# Substitutions in a nanobody against a FeoA-like protein

The target is the ferrous iron transporter FeoA-like domain-containing protein from Chloroflexota.

Target sequence: MLKDVNSTENNGKTRLSEIKNGIQVRIASFEGEPDYRLKLNRYGLFQGDLVRVVRHAPFDGPVLLEVRGMEIALGRGIAANILVEVPACDLP

Starting nanobody, numbered sequentially along the chain: QLQLVESGGGLVQAGGSMRLSCAASGSIINDIMGWHRQAPGKQRELVAAIGSGRTAYDDSVKGRFTISRDNTKNTVYLQMNSLKVEDTAVYYCARIGKDPVSPVYWGQGTQVTVSS

This is the structural model for those sequences.
Amino acid sequence: MLKDVNSTENNGKTRLSEIKNGIQVRIASFEGEPDYRLKLNRYGLFQGDLVRVVRHAPFDGPVLLEVRGMEIALGRGIAANILVEVPACDLP
Amino acid sequence: QLQLVESGGGLVQAGGSMRLSCAASGSIINDIMGWHRQAPGKQRELVAAIGSGRTAYDDSVKGRFTISRDNTKNTVYLQMNSLKVEDTAVYYCARIGKDPVSPVYWGQGTQVTVSS
């Protein structure tokens, strides 16, 4: 049984790389390489954390996040492998 | 560890000019360097960025501000012309490395106050 990377995650979950500037979301899961998860944990990014997308950097650069008062930069590929939950009150 | 020190801020009349400097304690040639500003009660916003042979500006400052870099001095500059009262803010230099996960390095900031 092979898991389809695109088919199961339309229901209330979005990739961190898709979140617009200024929006706060909760980390739901990490789908990327285990080595990157350990690096994310070193910088204080854990499942369940609230993070805010400060800005997408120019020149196709990294996503800038604020978490626990710290600011970190994530490469766009890594951010694409992080699933987030948008709070229900953000729905129209 | 990279340290960033801003200088050049102060008080200036509207319509005037000012140049900010950001001295880095190490090489910045491979980084995206940026100037950000934070006005009272507002979120910090990107003003200008330089890196990978390119520059970018917030729409509110295009044509008035110029970012430049001197890699031999590890220094980034922001030339600000035709200053407006709404340009009043603390200006921060920032370094965004190309590592897949990295901290954003910030300077302490320099105050720019534009009087009418």

All structures and binding effects described here are computed, not measured in a laboratory.

## CDR3 and the target's helices

What impact does P100F/P103Y have on binding strength? Predicted strength is about the same, so the starting nanobody remains the working design. In CDR3, Phe100 keeps proline's contacts with target Tyr36, Gly75 and Ile78 and adds Lys39 and Leu40. Binder Tyr103 stays against target Tyr43 and also reaches Met70 and Ile72. The aromatic rings cover more surface, but losing two rigid prolines may offset that.

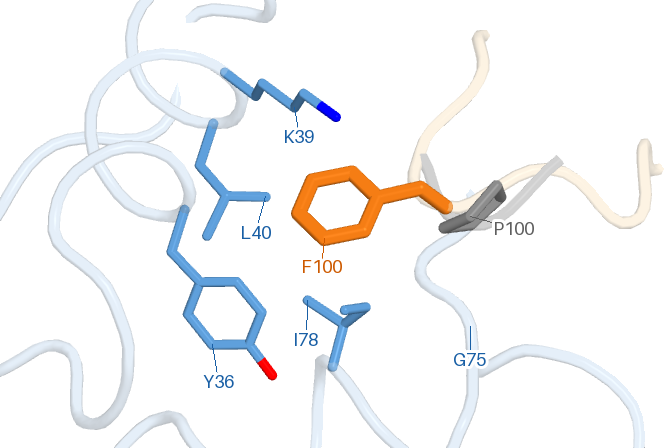
P100F, with the old side chain in gray, the new one in orange, and target Tyr36, Lys39, Leu40 and Ile78 in blue. Here and below, any dashes link polar atoms that lie close in one sampled model; the discussion ignores those that don't recur across predictions.

## Around the target's Phe59 loop

What is the verdict on R54G/I96V? Detrimental, by prediction. In the working design, CDR2 Arg54 lies against target Phe59 and hydrogen-bonds to its backbone, while CDR3 Ile96 meets target Pro62 and Leu64. Both substitutions remove side-chain bulk, which may cost packing, but the variant cannot be placed reliably on the target.

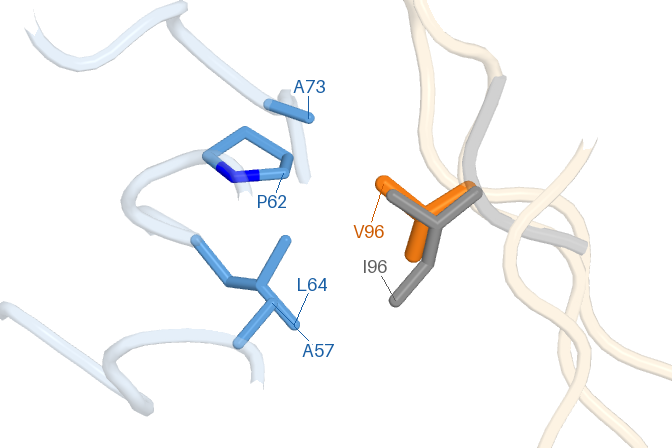
I96V beside target Ala57, Pro62 and Leu64.

Is A56K/K98L a gain-of-affinity pair? Yes, predicted affinity improves, and this becomes the working design. CDR2 Lys56 touches target Phe59 as alanine does, perhaps offering the ring more hydrocarbon. Neither residue at CDR3 position 98 makes a steady contact here. Elsewhere, binder Val104 gains target Leu64 and binder Val101 loses target Leu74. These shifts do not clearly explain the improvement.

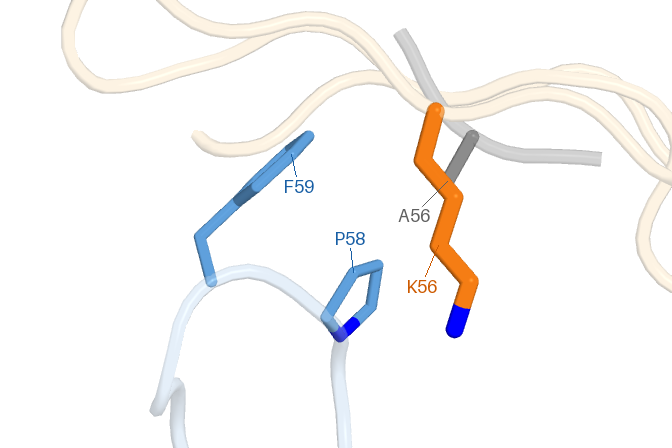
A56K beside target Pro58 and Phe59.

What does I32Y/R54W do to binding? It greatly weakens predicted binding. Beforehand, CDR1 Ile32 rests on target Pro58 and Phe59, and binder Arg54 shares that phenylalanine. Two large rings may crowd the loop, though there is no dependable model of the new complex to confirm it.

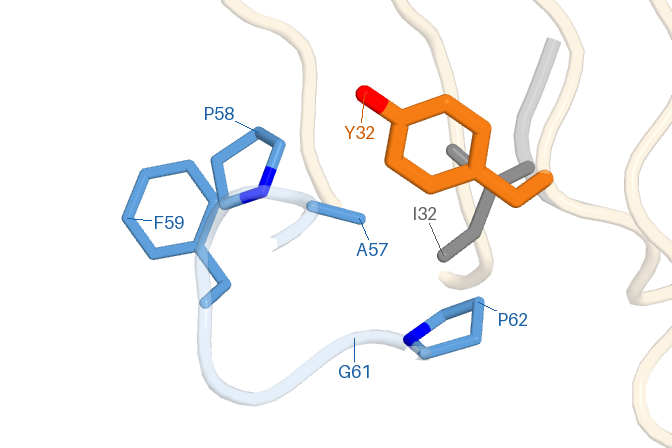
I32Y near target Pro58, Phe59 and Pro62.

## The Phe59 loop and the helical patch together

Would G51L/V101I bind better or worse than the working design? Better, the prediction says, and both substitutions are carried forward. CDR2 Gly51 only grazes target Phe59, whereas leucine settles against it. CDR3 Ile101 keeps valine's contacts with target Lys39, Leu40 and Tyr43, adds Tyr36 and Ile78, and makes a backbone hydrogen bond to Lys39. Binder Ile96 and Trp106 also pick up target Ala57 and Glu71, respectively. Both substitutions plausibly fill hydrophobic space, so neither takes sole credit.

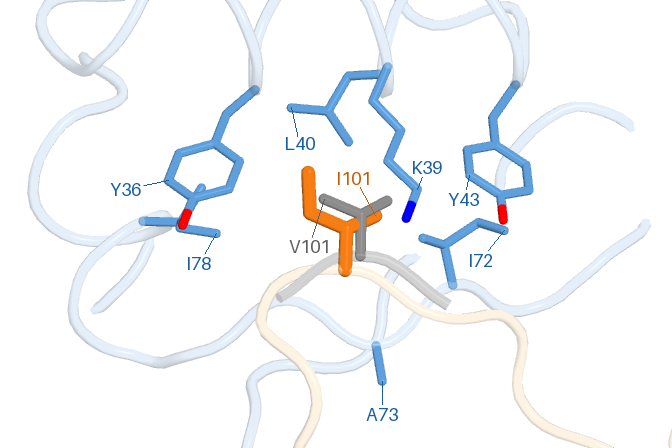
V101I among target Tyr36, Lys39, Leu40, Tyr43 and Ile78.

Is binding better after A49F/P100V, or not? It is predicted to be far worse. CDR2 Phe49 retains alanine's contacts with target Pro58 and Phe59 and extends to Arg55. Binder Val100 keeps proline's partners, but neighboring Ile101 loses target Tyr36 and the hydrogen bond to Lys39. Extra bulk at 49 or an altered backbone at 100 may unseat CDR3.

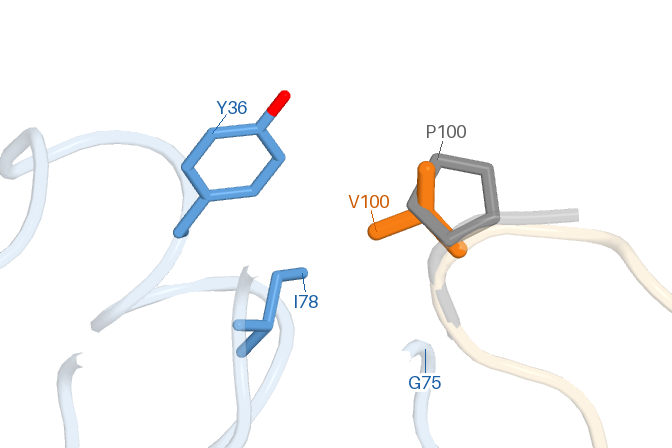
P100V beside target Tyr36, Gly75 and Ile78.

How does T55R/I101M affect binding strength? Computed strength decreases sharply. CDR2 position 55 hardly reaches target Phe59 with either side chain. Binder Met101 gains target Leu74 but gives up Tyr36, Ile78 and the hydrogen bond to Lys39. Flexible methionine may fill this patch less snugly than branched isoleucine, although the new arginine could also contribute.

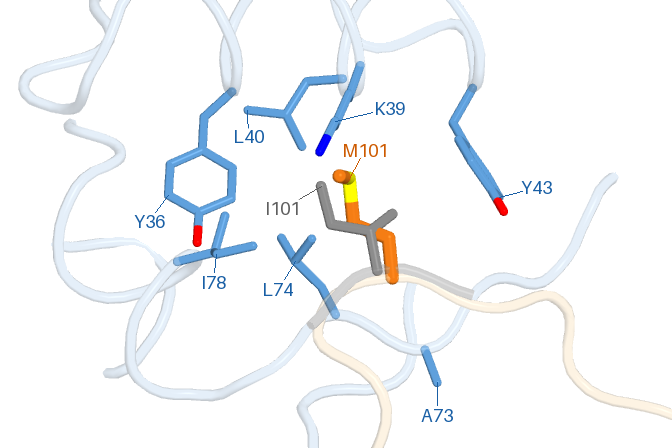
I101M among target Tyr36, Leu40, Tyr43, Leu74 and Ile78.

## CDR3 and the edges of the interface

What is the verdict on I28V/G97S? It is predicted to be beneficial, and both substitutions enter the working design. CDR1 position 28 has no lasting target contact before or after, and CDR3 Ser97, like glycine, only brushes target Pro62 and Ala73. The contacts leave the gain unexplained. One possibility is that serine restricts the loop to a more useful shape.

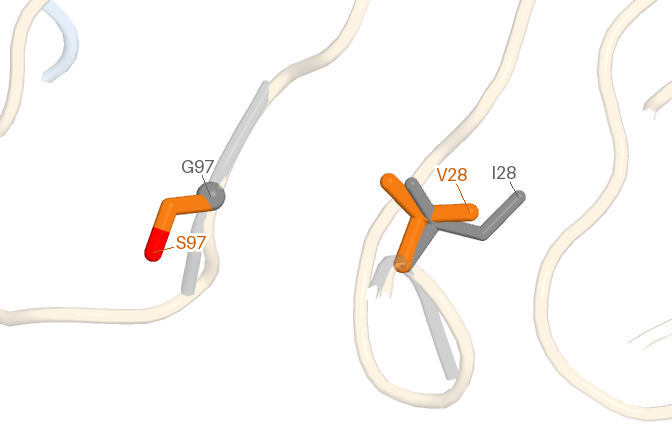
I28V/G97S, with no target residue close enough to be drawn.

Does P100I/I101L bring a gain of affinity? No, it greatly reduces predicted affinity. Binder Ile100 adds target Ile78, which proline no longer touches in the working design, but Leu101 loses both target Tyr36 and Ile78. Binder Leu98 and Trp106 also lose their packing against target Pro62 and Glu71, respectively. Leucine and isoleucine are equal in size, so branching may matter at 101, though the loss of proline confounds the comparison.

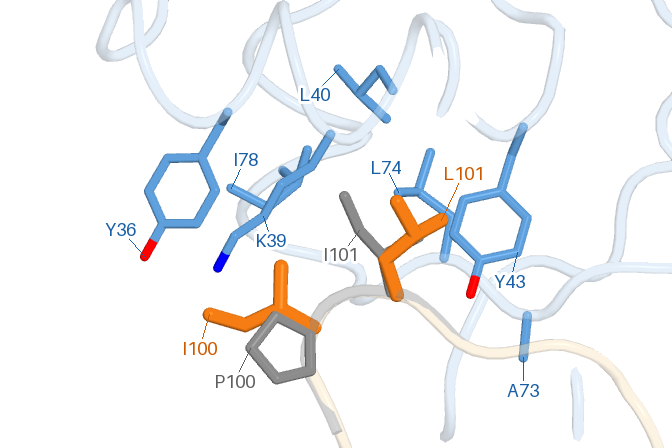
P100I/I101L among target Tyr36, Lys39, Leu40, Tyr43 and Ile78.

What does I50V/P103L do to binding? Nothing notable; modelled binding holds steady, and the pair is not kept. CDR2 position 50 stays at the fringe of target Phe59. CDR3 Leu103 keeps target Tyr43 and adds Met70, as tyrosine does at this position, again without a net benefit to the design.

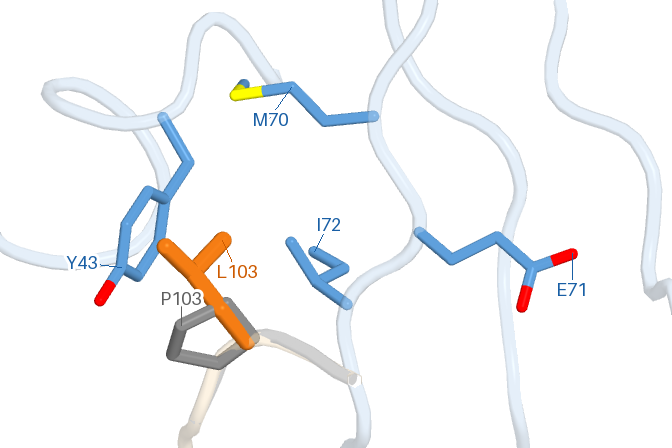
P103L beside target Tyr43, Met70 and Ile72.

Would K56M/P100L bind better or worse than the working design? It is expected to bind worse. Binder Met56 adds target Pro58 to Phe59, and binder Leu100 adds target Ile78 to proline's contacts. However, framework Trp106 loses its hydrogen bond to target Glu71. More hydrophobic contact may not repay the loss of that bond, lysine's charge or proline's rigidity.

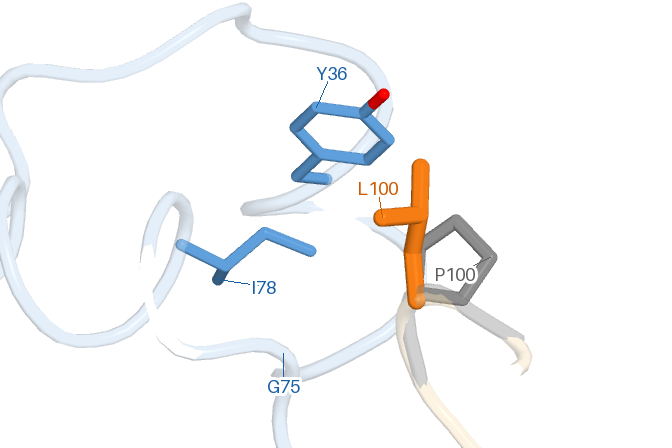
P100L beside target Tyr36, Gly75 and Ile78.

## The target's strands and their neighbors

Is binding better after D99P/P103A, or not? No, the prediction is much worse. In the working design, binder Asp99 skims target Gly75 and binder Pro103 leans on target Tyr43. The variant has no trustworthy bound arrangement. Adding one proline and removing another could distort the CDR3 stretch whose backbone pairs with target Glu71, Ala73 and Gly75.

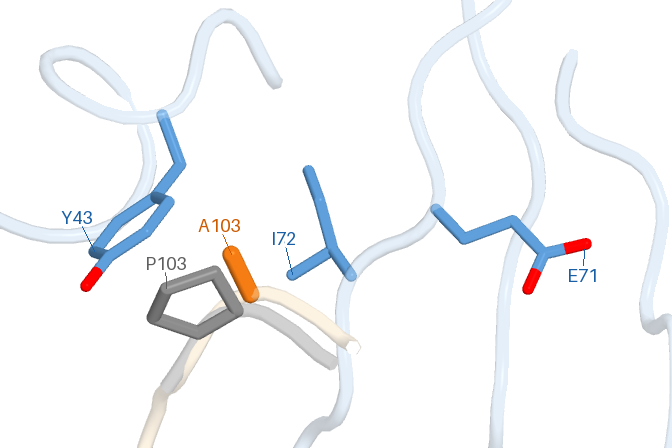
P103A beside target Tyr43, Glu71 and Ile72.

What is the impact of I96Y/P100V on binding strength? Predicted strength falls steeply. Binder Ile96 touches target Ala57, Pro62 and Leu64, whereas tyrosine retains only Leu64, suggesting that its ring fits poorly. Binder Val100 trades target Tyr36 for Ile78, and Ile101 also parts from that tyrosine. Either substitution could be displacing CDR3.

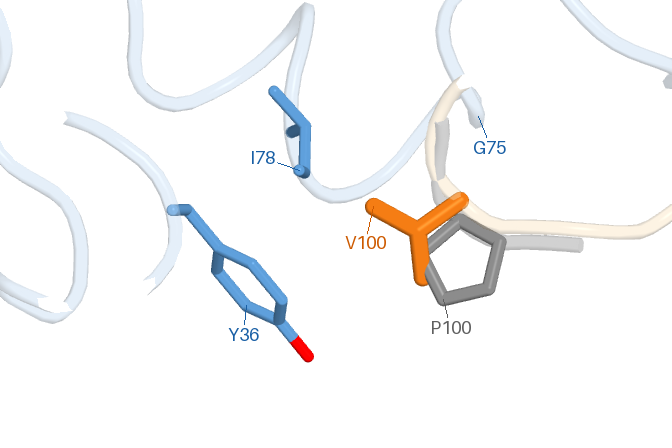
P100V near target Tyr36, Gly75 and Ile78.

What is the verdict on L51D/S102G? Strongly detrimental to computed binding. Binder Asp51 still meets target Phe59, and binder Gly102 keeps the backbone hydrogen bond to target Ala73, so contacts alone do not account for it. A carboxylate is probably a poorer partner than leucine for a nonpolar ring, and glycine may loosen the paired backbone.

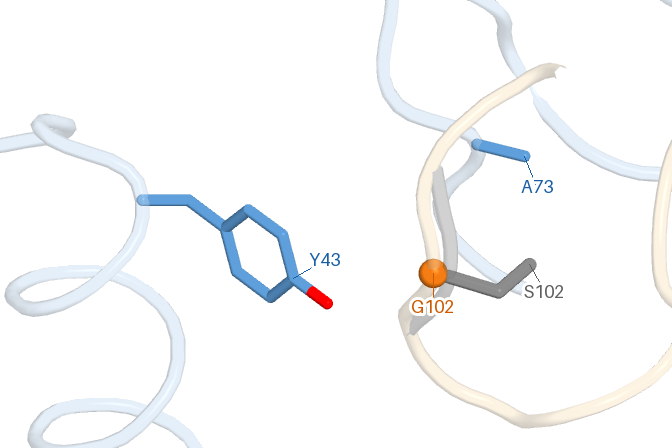
S102G beside target Tyr43 and Ala73.

Is R54F/P100I a gain-of-affinity pair? No, modelled affinity drops a long way. Binder Phe54 contacts target Phe59 as arginine does, and binder Ile100 adds target Ile78. Meanwhile, binder Ile101 exchanges target Tyr36 and Lys39 for Ile72 and Leu74, and binder Ile32 loses target Pro58. Each design with valine or isoleucine at 100 separates residue 101 from target Tyr36, suggesting that branching close to the backbone disturbs the neighbor, though each also carries another substitution.

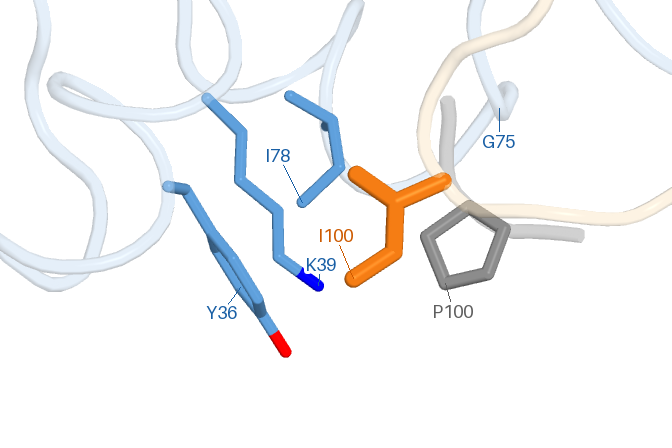
P100I near target Tyr36, Lys39, Gly75 and Ile78.

What does A49Y/V104H do to binding? It severely weakens predicted binding. In the working design, binder Ala49 sits against target Pro58 and Phe59, while CDR3 Val104 touches target Glu71 and pairs with its backbone. Tyrosine may overfill the first site, as phenylalanine may, and histidine may suit strand pairing less well than valine. The variant's placement is too uncertain to tell.

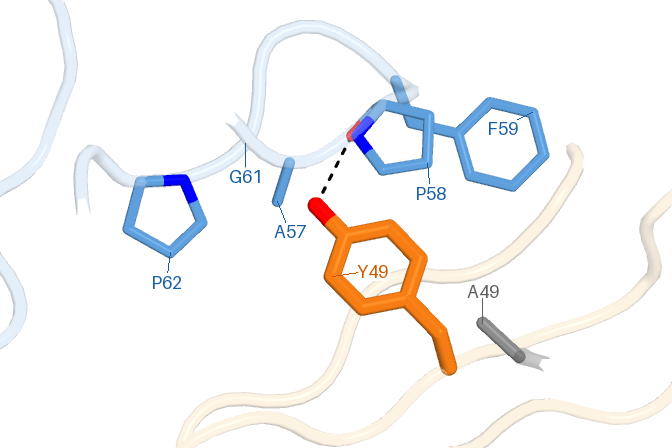
A49Y near target Pro58, Phe59 and Pro62.

## The whole interface

The best design carries I28V/G51L/A56K/G97S/K98L/V101I. It is predicted to bind far better than the starting nanobody, and its interface is modelled with confidence.

Final sequence: QLQLVESGGGLVQAGGSMRLSCAASGSVINDIMGWHRQAPGKQRELVAAILSGRTKYDDSVKGRFTISRDNTKNTVYLQMNSLKVEDTAVYYCARISLDPISPVYWGQGTQVTVSS

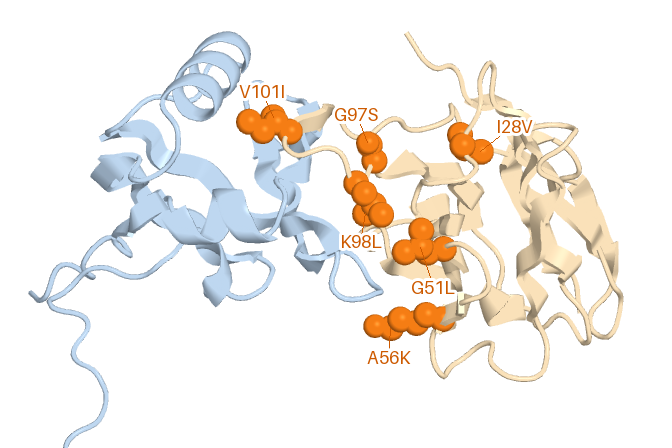
The final complex, with the target in pale blue, the binder in pale orange, and side chains that differ from the start as orange spheres.

The predictions favor a binder that surrounds target Phe59 with hydrocarbon: Ile32, a small Ala49, Leu51 and the long side chains of Arg54 and Lys56. Nearby, aliphatic Ile96 and Leu98 of the binder cover target Pro62. They also favor a CDR3 whose backbone at 100, 102 and 104 hydrogen-bonds to target Gly75, Ala73 and Glu71, with framework Trp106 also engaging that glutamate. Against the helices, the preferred binder residues are a rigid Pro100 and an Ile101 that spans target Tyr36, Lys39, Leu40, Tyr43 and Ile78. Binder position 103 appears to accept proline, leucine or tyrosine against target Tyr43.

Designs fare worse in the predictions when they carry aromatic rings at binder positions 32, 49, 54 or 96, aspartate at 51, glycine at 54 or 102, branched aliphatic residues at 100, or leucine or methionine at 101. Because the substitutions come in pairs, these are patterns rather than isolated effects. Overall, the predictions favor close fit and a preserved CDR3 shape over simply touching more of the target.